Recognition of a DUF4387 domain by a helical minibinder

The binder covered a surface of a DUF4387 domain-containing protein from Sphingomonadaceae, formed by neighbouring strands and short helical stretches. This surface offered tyrosine rings, prolines and small nonpolar side chains alongside charged groups. Every structure and every effect on binding described here was computed, not measured.

Target sequence: MPIRLGDLAPGLKCRNAGASWLTFDIPFSTLEDLELVIRSGAINERMIAEIYGVPFEHVSIYVYKPAVAIKVTLPRASAAGGVDESDFDGAQQFAPLLDVEIA

Starting binder, 73 residues: QELTAKDFKEGIEELMELADEIFDVDDLLWFAERSYQILMEIMKRKGDEELKKLAKKFKKFLKELEKLRKKQQ

Co-folded model of the target and the binder:
Amino acid sequence: MPIRLGDLAPGLKCRNAGASWLTFDIPFSTLEDLELVIRSGAINERMIAEIYGVPFEHVSIYVYKPAVAIKVTLPRASAAGGVDESDFDGAQQFAPLLDVEIA
Amino acid sequence: QELTAKDFKEGIEELMELADEIFDVDDLLWFAERSYQILMEIMKRKGDEELKKLAKKFKKFLKELEKLRKKQQ
């Protein structure tokens, strides 16, 4: 049975970061889960760029071990806080990442 | 596998460097608050002096980040 990112990081959330960026916080319960995801290579700039339709050069991935977490940032397709934006804080945009397979 | 005092020492230095270049204050608070909670949980079990010193440093850093967030709001 494949392990999915959402199984290892059920607290995965995203938010708007200023006017131009979307950021994802991917917290893991254990160092072992964090290191499993890192070793798998399943989280990388190219796959994120393909999922969200952005240039891979604009995707940043940060591993922060003391928080047992990964942070991903990428440019938003439209400015945050637009009058008609249904996802005002960007919170629902994390759903595509939940199904990413980890080895 | 468990986080060590070295991990937390290097971690706070890393956040300070990232504050200058990449992350906004909310990103830094998220990392710092989560790291502090994890450090406190470890310290409750082990309680050594190095972990106590690092907990004080993280708490001070958190207070400075909260002040910075208030100024930006």

In the starting model, the binder's first helix ran past target Y62, Y64 and P66, while its N-terminal loop reached target L31 and K65. Its second helix stretched from target R15 and K71 to P27, A67 and V68. Each design was made from, and compared with, the best design so far, called the parent. All changes were in the binder.

Once D26E was introduced, binding was expected to increase relative to the parent. Both aspartate and glutamate at this second-helix position only grazed target R15, so the contacts did not explain the gain. Glutamate generally suits a helix better, which may have helped. D26E was carried forward.

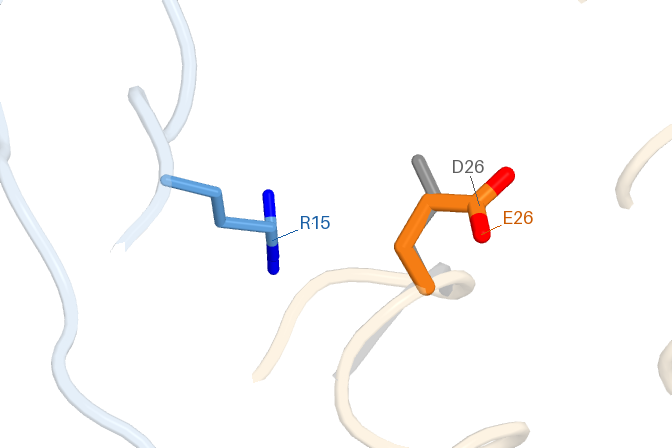
D26E beside target R15, with the old side chain gray, the new one orange and the target's residues blue. Here and below, any dashes link polar atoms that lie close in one sampled model; some don't hold up in repeat predictions, and the text doesn't count them.

Where E14L+L15I was made, predicted affinity fell sharply. Binder E14, in the first helix, had hydrogen-bonded to target Y62; leucine could not, and lay against target Y64 instead. Isoleucine at 15 kept the contact with Y64, but binder F31 lost Y62. Either the missing bond or the poorer helix-forming tendency of isoleucine could have contributed, and the pair was dropped.

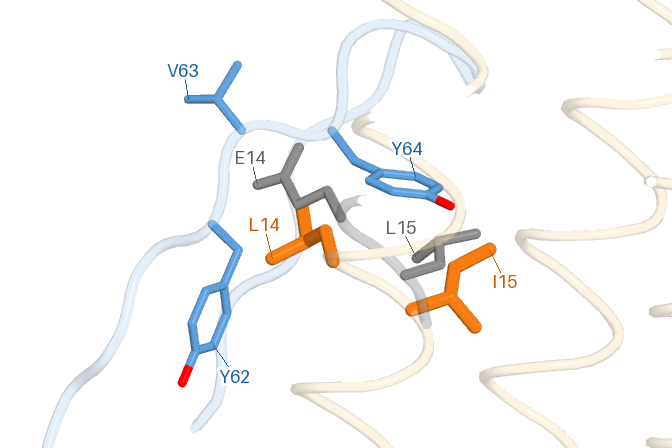
E14L+L15I with target Y62, V63 and Y64.

The L3A+E14D variant was predicted to associate less readily than the parent. Binder L3 had nestled against target L31, K65 and P66, whereas alanine scarcely reached the first two. Aspartate at 14 lost the hydrogen bond to target Y62. Both side chains may have been too short, and neither was retained.

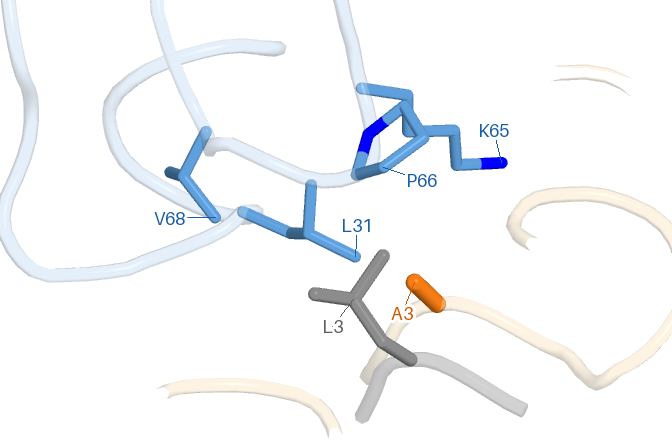
L3A with target L31, K65, P66 and V68.

With F23L+F58Y, the binder was expected to bind better. The loop residue F23 had rested on target Y62 and K71, and leucine made no lasting contact. In the third helix, however, a phenylalanine that had only brushed target Y64 became a tyrosine hydrogen-bonded to it. Binder D27 also gained a hydrogen bond to target T23, while those from binder E14 and S35 to target Y62 and P66 disappeared. The added hydroxyl was a plausible source of the gain, though it was not tested alone. Both changes entered the parent.

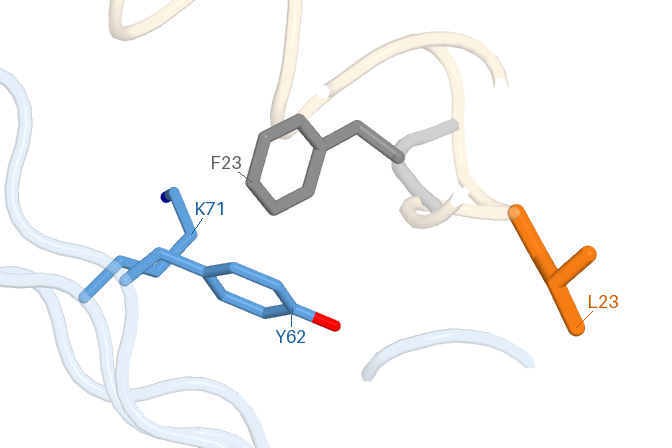
F23L with target Y62 and K71.

Once L15Y+I22V was introduced, binding was expected to decrease greatly. Tyrosine at 15 lay on target Y64 as leucine had, but valine in the loop hardly reached target Y62, which I22 had covered. Binder F31 also lost Y62, and binder D27 lost target T23. The packing around Y62 appeared to have loosened, and the parent stood.

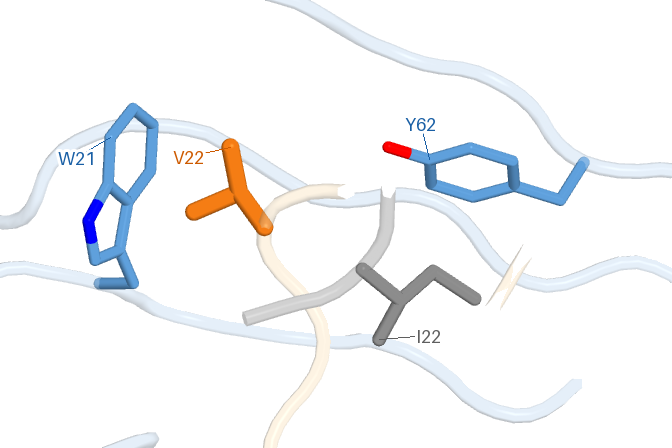
I22V with target W21 and Y62.

Where F8W+F31Y was made, predicted affinity was roughly preserved. Tryptophan took over the contact of binder F8 with target P66. Tyrosine at 31, in the second helix, hydrogen-bonded to target D25 and kept Y64 and K71, but left Y62. The salt bridge from binder D7 to target K65 also vanished. Gains and losses may have cancelled, and the pair was not kept.

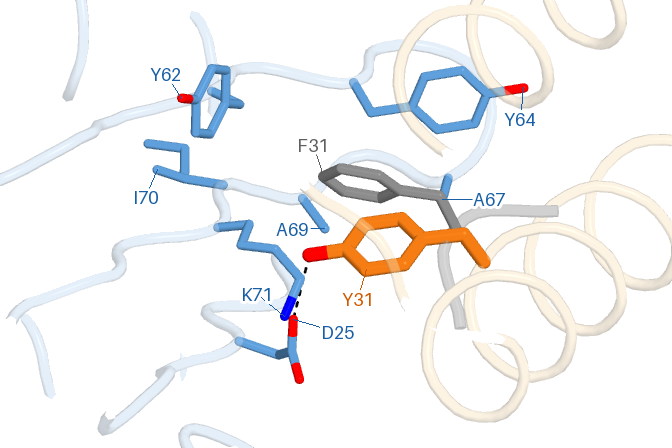
F31Y with target D25, Y62, Y64, A67 and K71.

The variant carrying L15Y alone was predicted to associate about as readily as the parent. Either side chain lay against target Y64, and new contacts elsewhere with target A67 and V68 brought no evident benefit. The change was not adopted, but its neutrality pointed to I22V, alone or in combination with the tyrosine, as the source of the earlier loss.

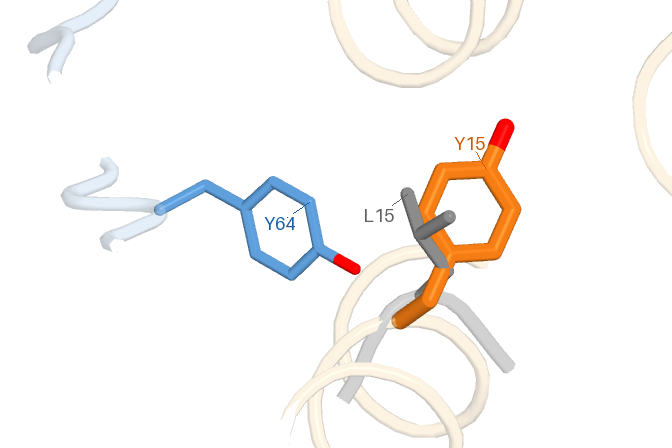
L15Y beside target Y64.

With W30N, the binder was expected to bind about equally well. The broad ring of binder W30 had covered target D25, P27 and A69; asparagine hydrogen-bonded to target K71 instead. Binder R34 left target P27 and F28 for a salt bridge with D25, and binder D27 no longer crowded that like charge. Better electrostatics seemed to offset the lost packing. The parent kept W30.

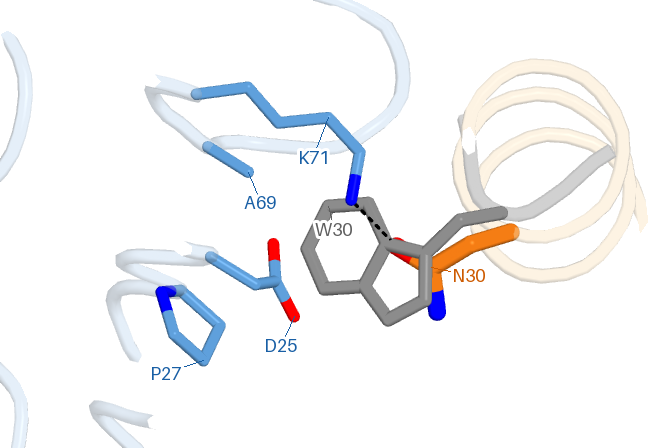
W30N with target D25, P27, A69 and K71.

Once E21N+F31W was introduced, binding was expected to drop far below that of the parent. Binder E21, a loop residue, gave up only a glancing contact with target Y62. Tryptophan at 31 kept target Y62, Y64 and K71 and added I70, yet binder D27 lost target T23. The larger ring may have wedged the surfaces apart, although its effect could not be separated from that of E21N. Both were discarded.

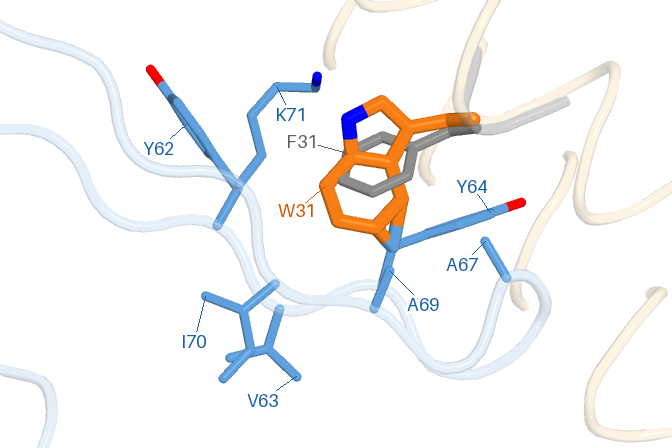
F31W with target Y62, Y64, I70 and K71.

Where R34Y+Y58V was made, predicted affinity plunged. In the parent, binder R34 lay across target P27 and A67 and hydrogen-bonded to the backbone of F28 and A67, while binder Y58 bonded to target Y64. The variant could not be placed reliably on the target, so its contacts were unknown. Removing polar anchors from two helices at once was a likely cause, and the parent stayed.

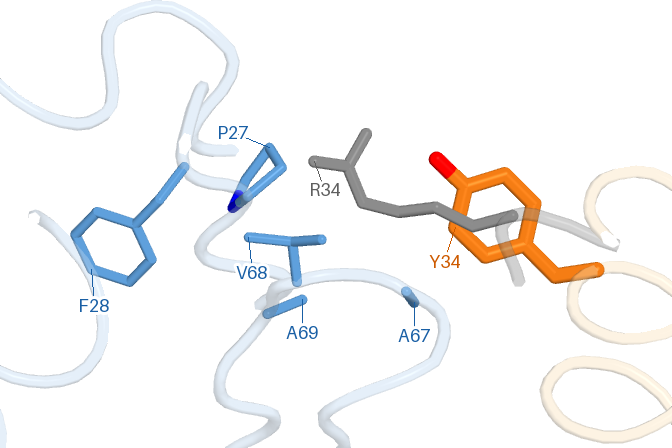
R34Y with target P27, F28 and A67.

The E26F+F31E variant was predicted to associate less readily than the parent. Phenylalanine at 26 remained at the fringe of target R15. Glutamate at 31 formed a salt bridge with target K71, but lost Y62 and sat near the like charge of target D25. Binder D24 also lost its salt bridge to R15. The new ion pair apparently did not repay these costs, and the changes were dropped.

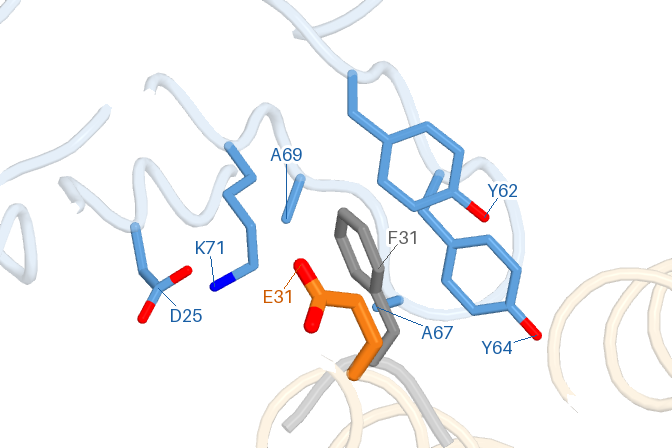
F31E with target D25, Y62, Y64 and K71.

With R34Q, the binder was expected to bind worse. Glutamine still touched target A67, but lost P27 and the hydrogen bonds to the backbone of F28 and A67. This single change suggested that polarity was not enough, and that the site favored the reach and hydrogen-bond donors of arginine. R34 stayed.

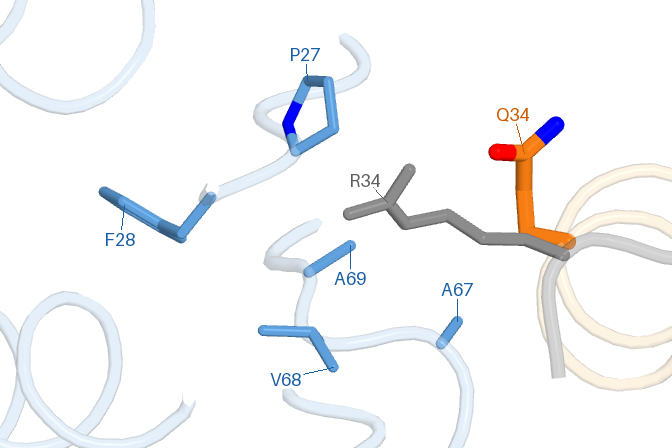
R34Q with target P27, F28 and A67.

Once L3F+Y58F was introduced, binding was expected to decrease steeply. The model gave no trustworthy arrangement for the complex. A rigid ring might have fitted poorly where binder L3 met target L31, K65 and P66, and phenylalanine at 58 lacked the hydroxyl that had bonded to target Y64. The two effects could not be disentangled, and neither change was kept.

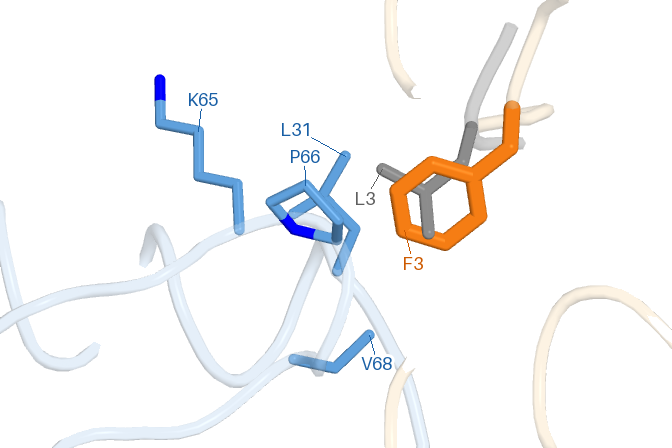
L3F with target L31, K65 and P66.

Where L18K+F31L was made, predicted affinity climbed. Lysine in the first helix lay on target Y62 as leucine had, and binder L31 preserved the contacts of F31 with target Y62, Y64 and K71. Binder E14 moved from Y64 to regain its hydrogen bond with Y62, and binder E26 settled against target R15, although binder D27 lost target T23. A smaller residue at 31 may have eased the fit, or lysine may have suited the tyrosine ring. The pair was carried forward together.

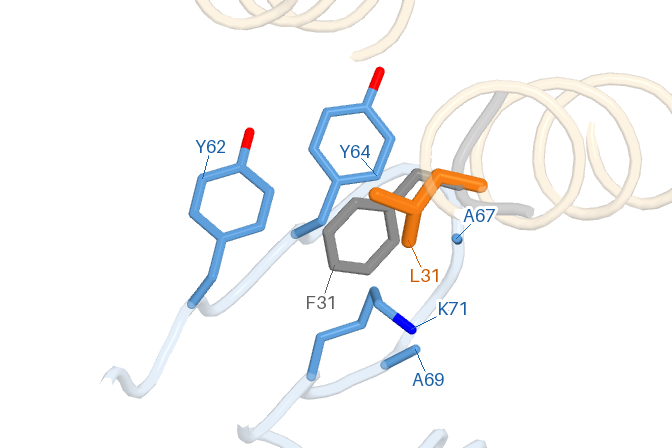
F31L with target Y62, Y64, A67, A69 and K71.

The F8L variant was predicted to associate less readily than this new parent. Binder F8 had rested on target P66, which leucine only skimmed. Aromatic faces pack well against proline rings, a reading consistent with the tolerance of tryptophan in the earlier pair. F8 was retained.

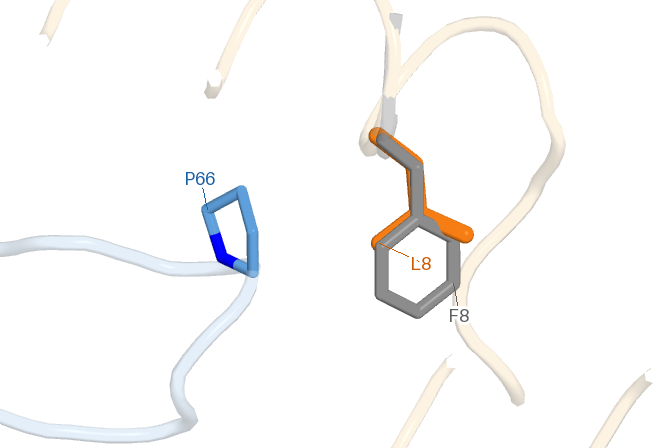
F8L beside target P66.

With E14Q+E26Q, the binder was expected to bind about as well as before. Glutamine at 14 lost the hydrogen bond to target Y62, glutamine at 26 still lay on target R15, and binder Q1 gained a hydrogen bond to target E35. Neither negative charge seemed essential in this setting, but the parent was unchanged.

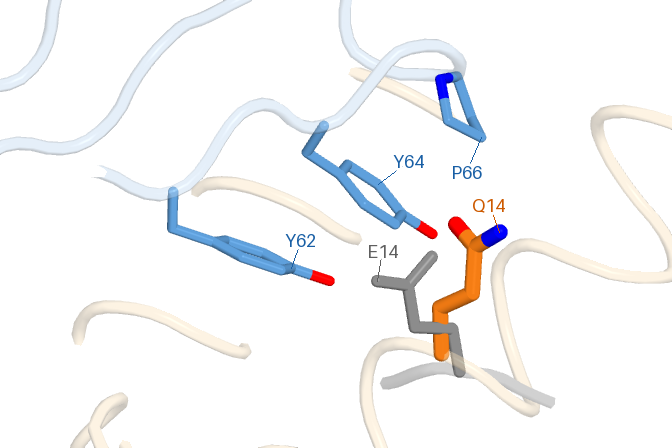
E14Q with target Y62, Y64 and P66.

Once L3M+F8L was introduced, binding was expected to decrease. Methionine reproduced the contacts of binder L3 with target L31, K65 and P66, and leucine at 8 this time touched P66, while binder Q1 lost its backbone hydrogen bond to target E32. Since F8L alone had been unfavorable, it could account for the decline. Methionine did not rescue it, and both were dropped.

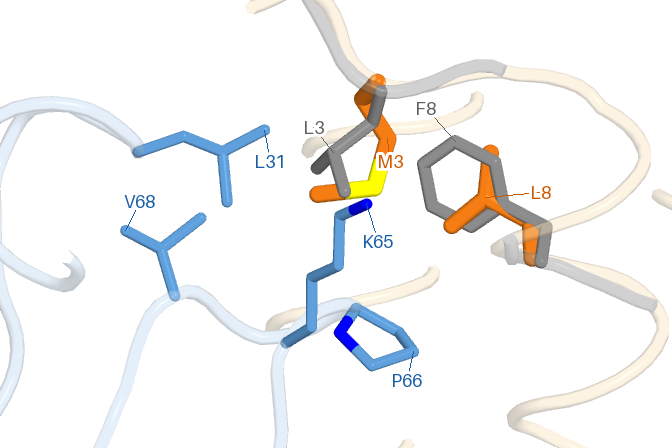
L3M+F8L with target L31, K65, P66 and V68.

Where L15Y+R34V was made, predicted affinity fell a long way, and the binder's position on the target became uncertain. L15Y had been neutral in an earlier parent, so suspicion fell on R34V. A short, branched valine could offer none of arginine's side-chain hydrogen bonds to the backbone of target F28 and A67. The pair was set aside.

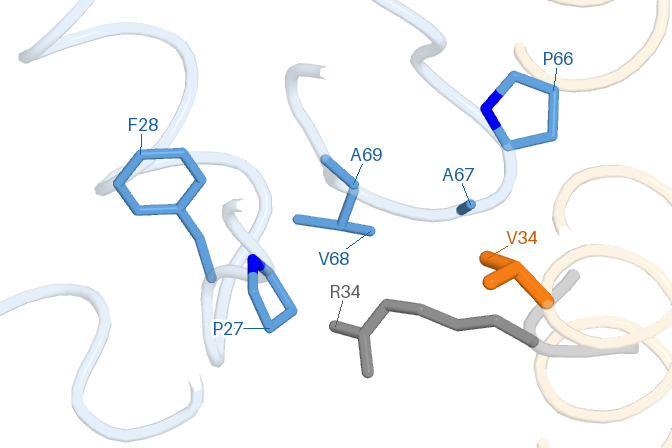
R34V, laid onto the earlier design's pose, with target P27, F28 and A67.

The best design overall carried L18K+F23L+D26E+F31L+F58Y. It was predicted to bind far better than the starting binder, and its interface was modelled with confidence.

Final sequence: QELTAKDFKEGIEELMEKADEILDVEDLLWLAERSYQILMEIMKRKGDEELKKLAKKYKKFLKELEKLRKKQQ

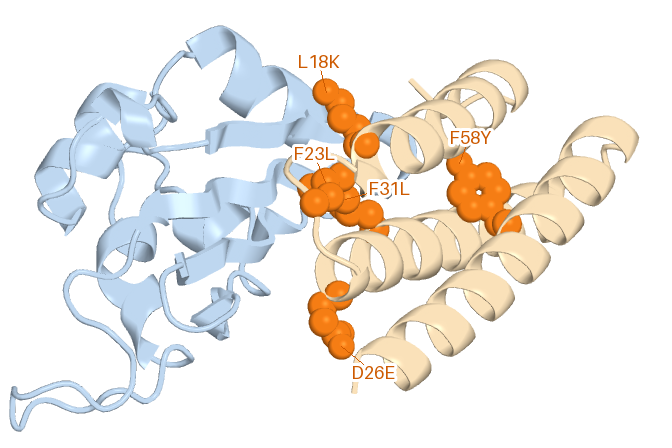
The final complex, with the target pale blue, the binder pale orange and the side chains that differ from the start as orange spheres.

The predictions most clearly favored arginine at binder position 34, reaching the backbone of target F28 and A67, and an aromatic ring at 8 against target P66. Around target Y62 and Y64 they favored isoleucine at 22, leucine at 31 with lysine at 18, and tyrosine at 58, although this evidence came from paired changes and the bond from Y58 was not evident in the final model. Leucine at 3 suited the patch at target L31, K65 and P66. Glutamate was preferred to aspartate at 26, and the final interface retained acidic binder residues D7, D24 and D27 opposite target K65, R15 and K71.

Binder positions 15 and 30 allowed some latitude, as did 14 and 26 when both became glutamine. The predictions argued against shortening the side chains at 8, 22 and 34. More tentatively, they disfavored alanine or phenylalanine at 3, tryptophan or glutamate at 31, and removal of the hydroxyl at 58.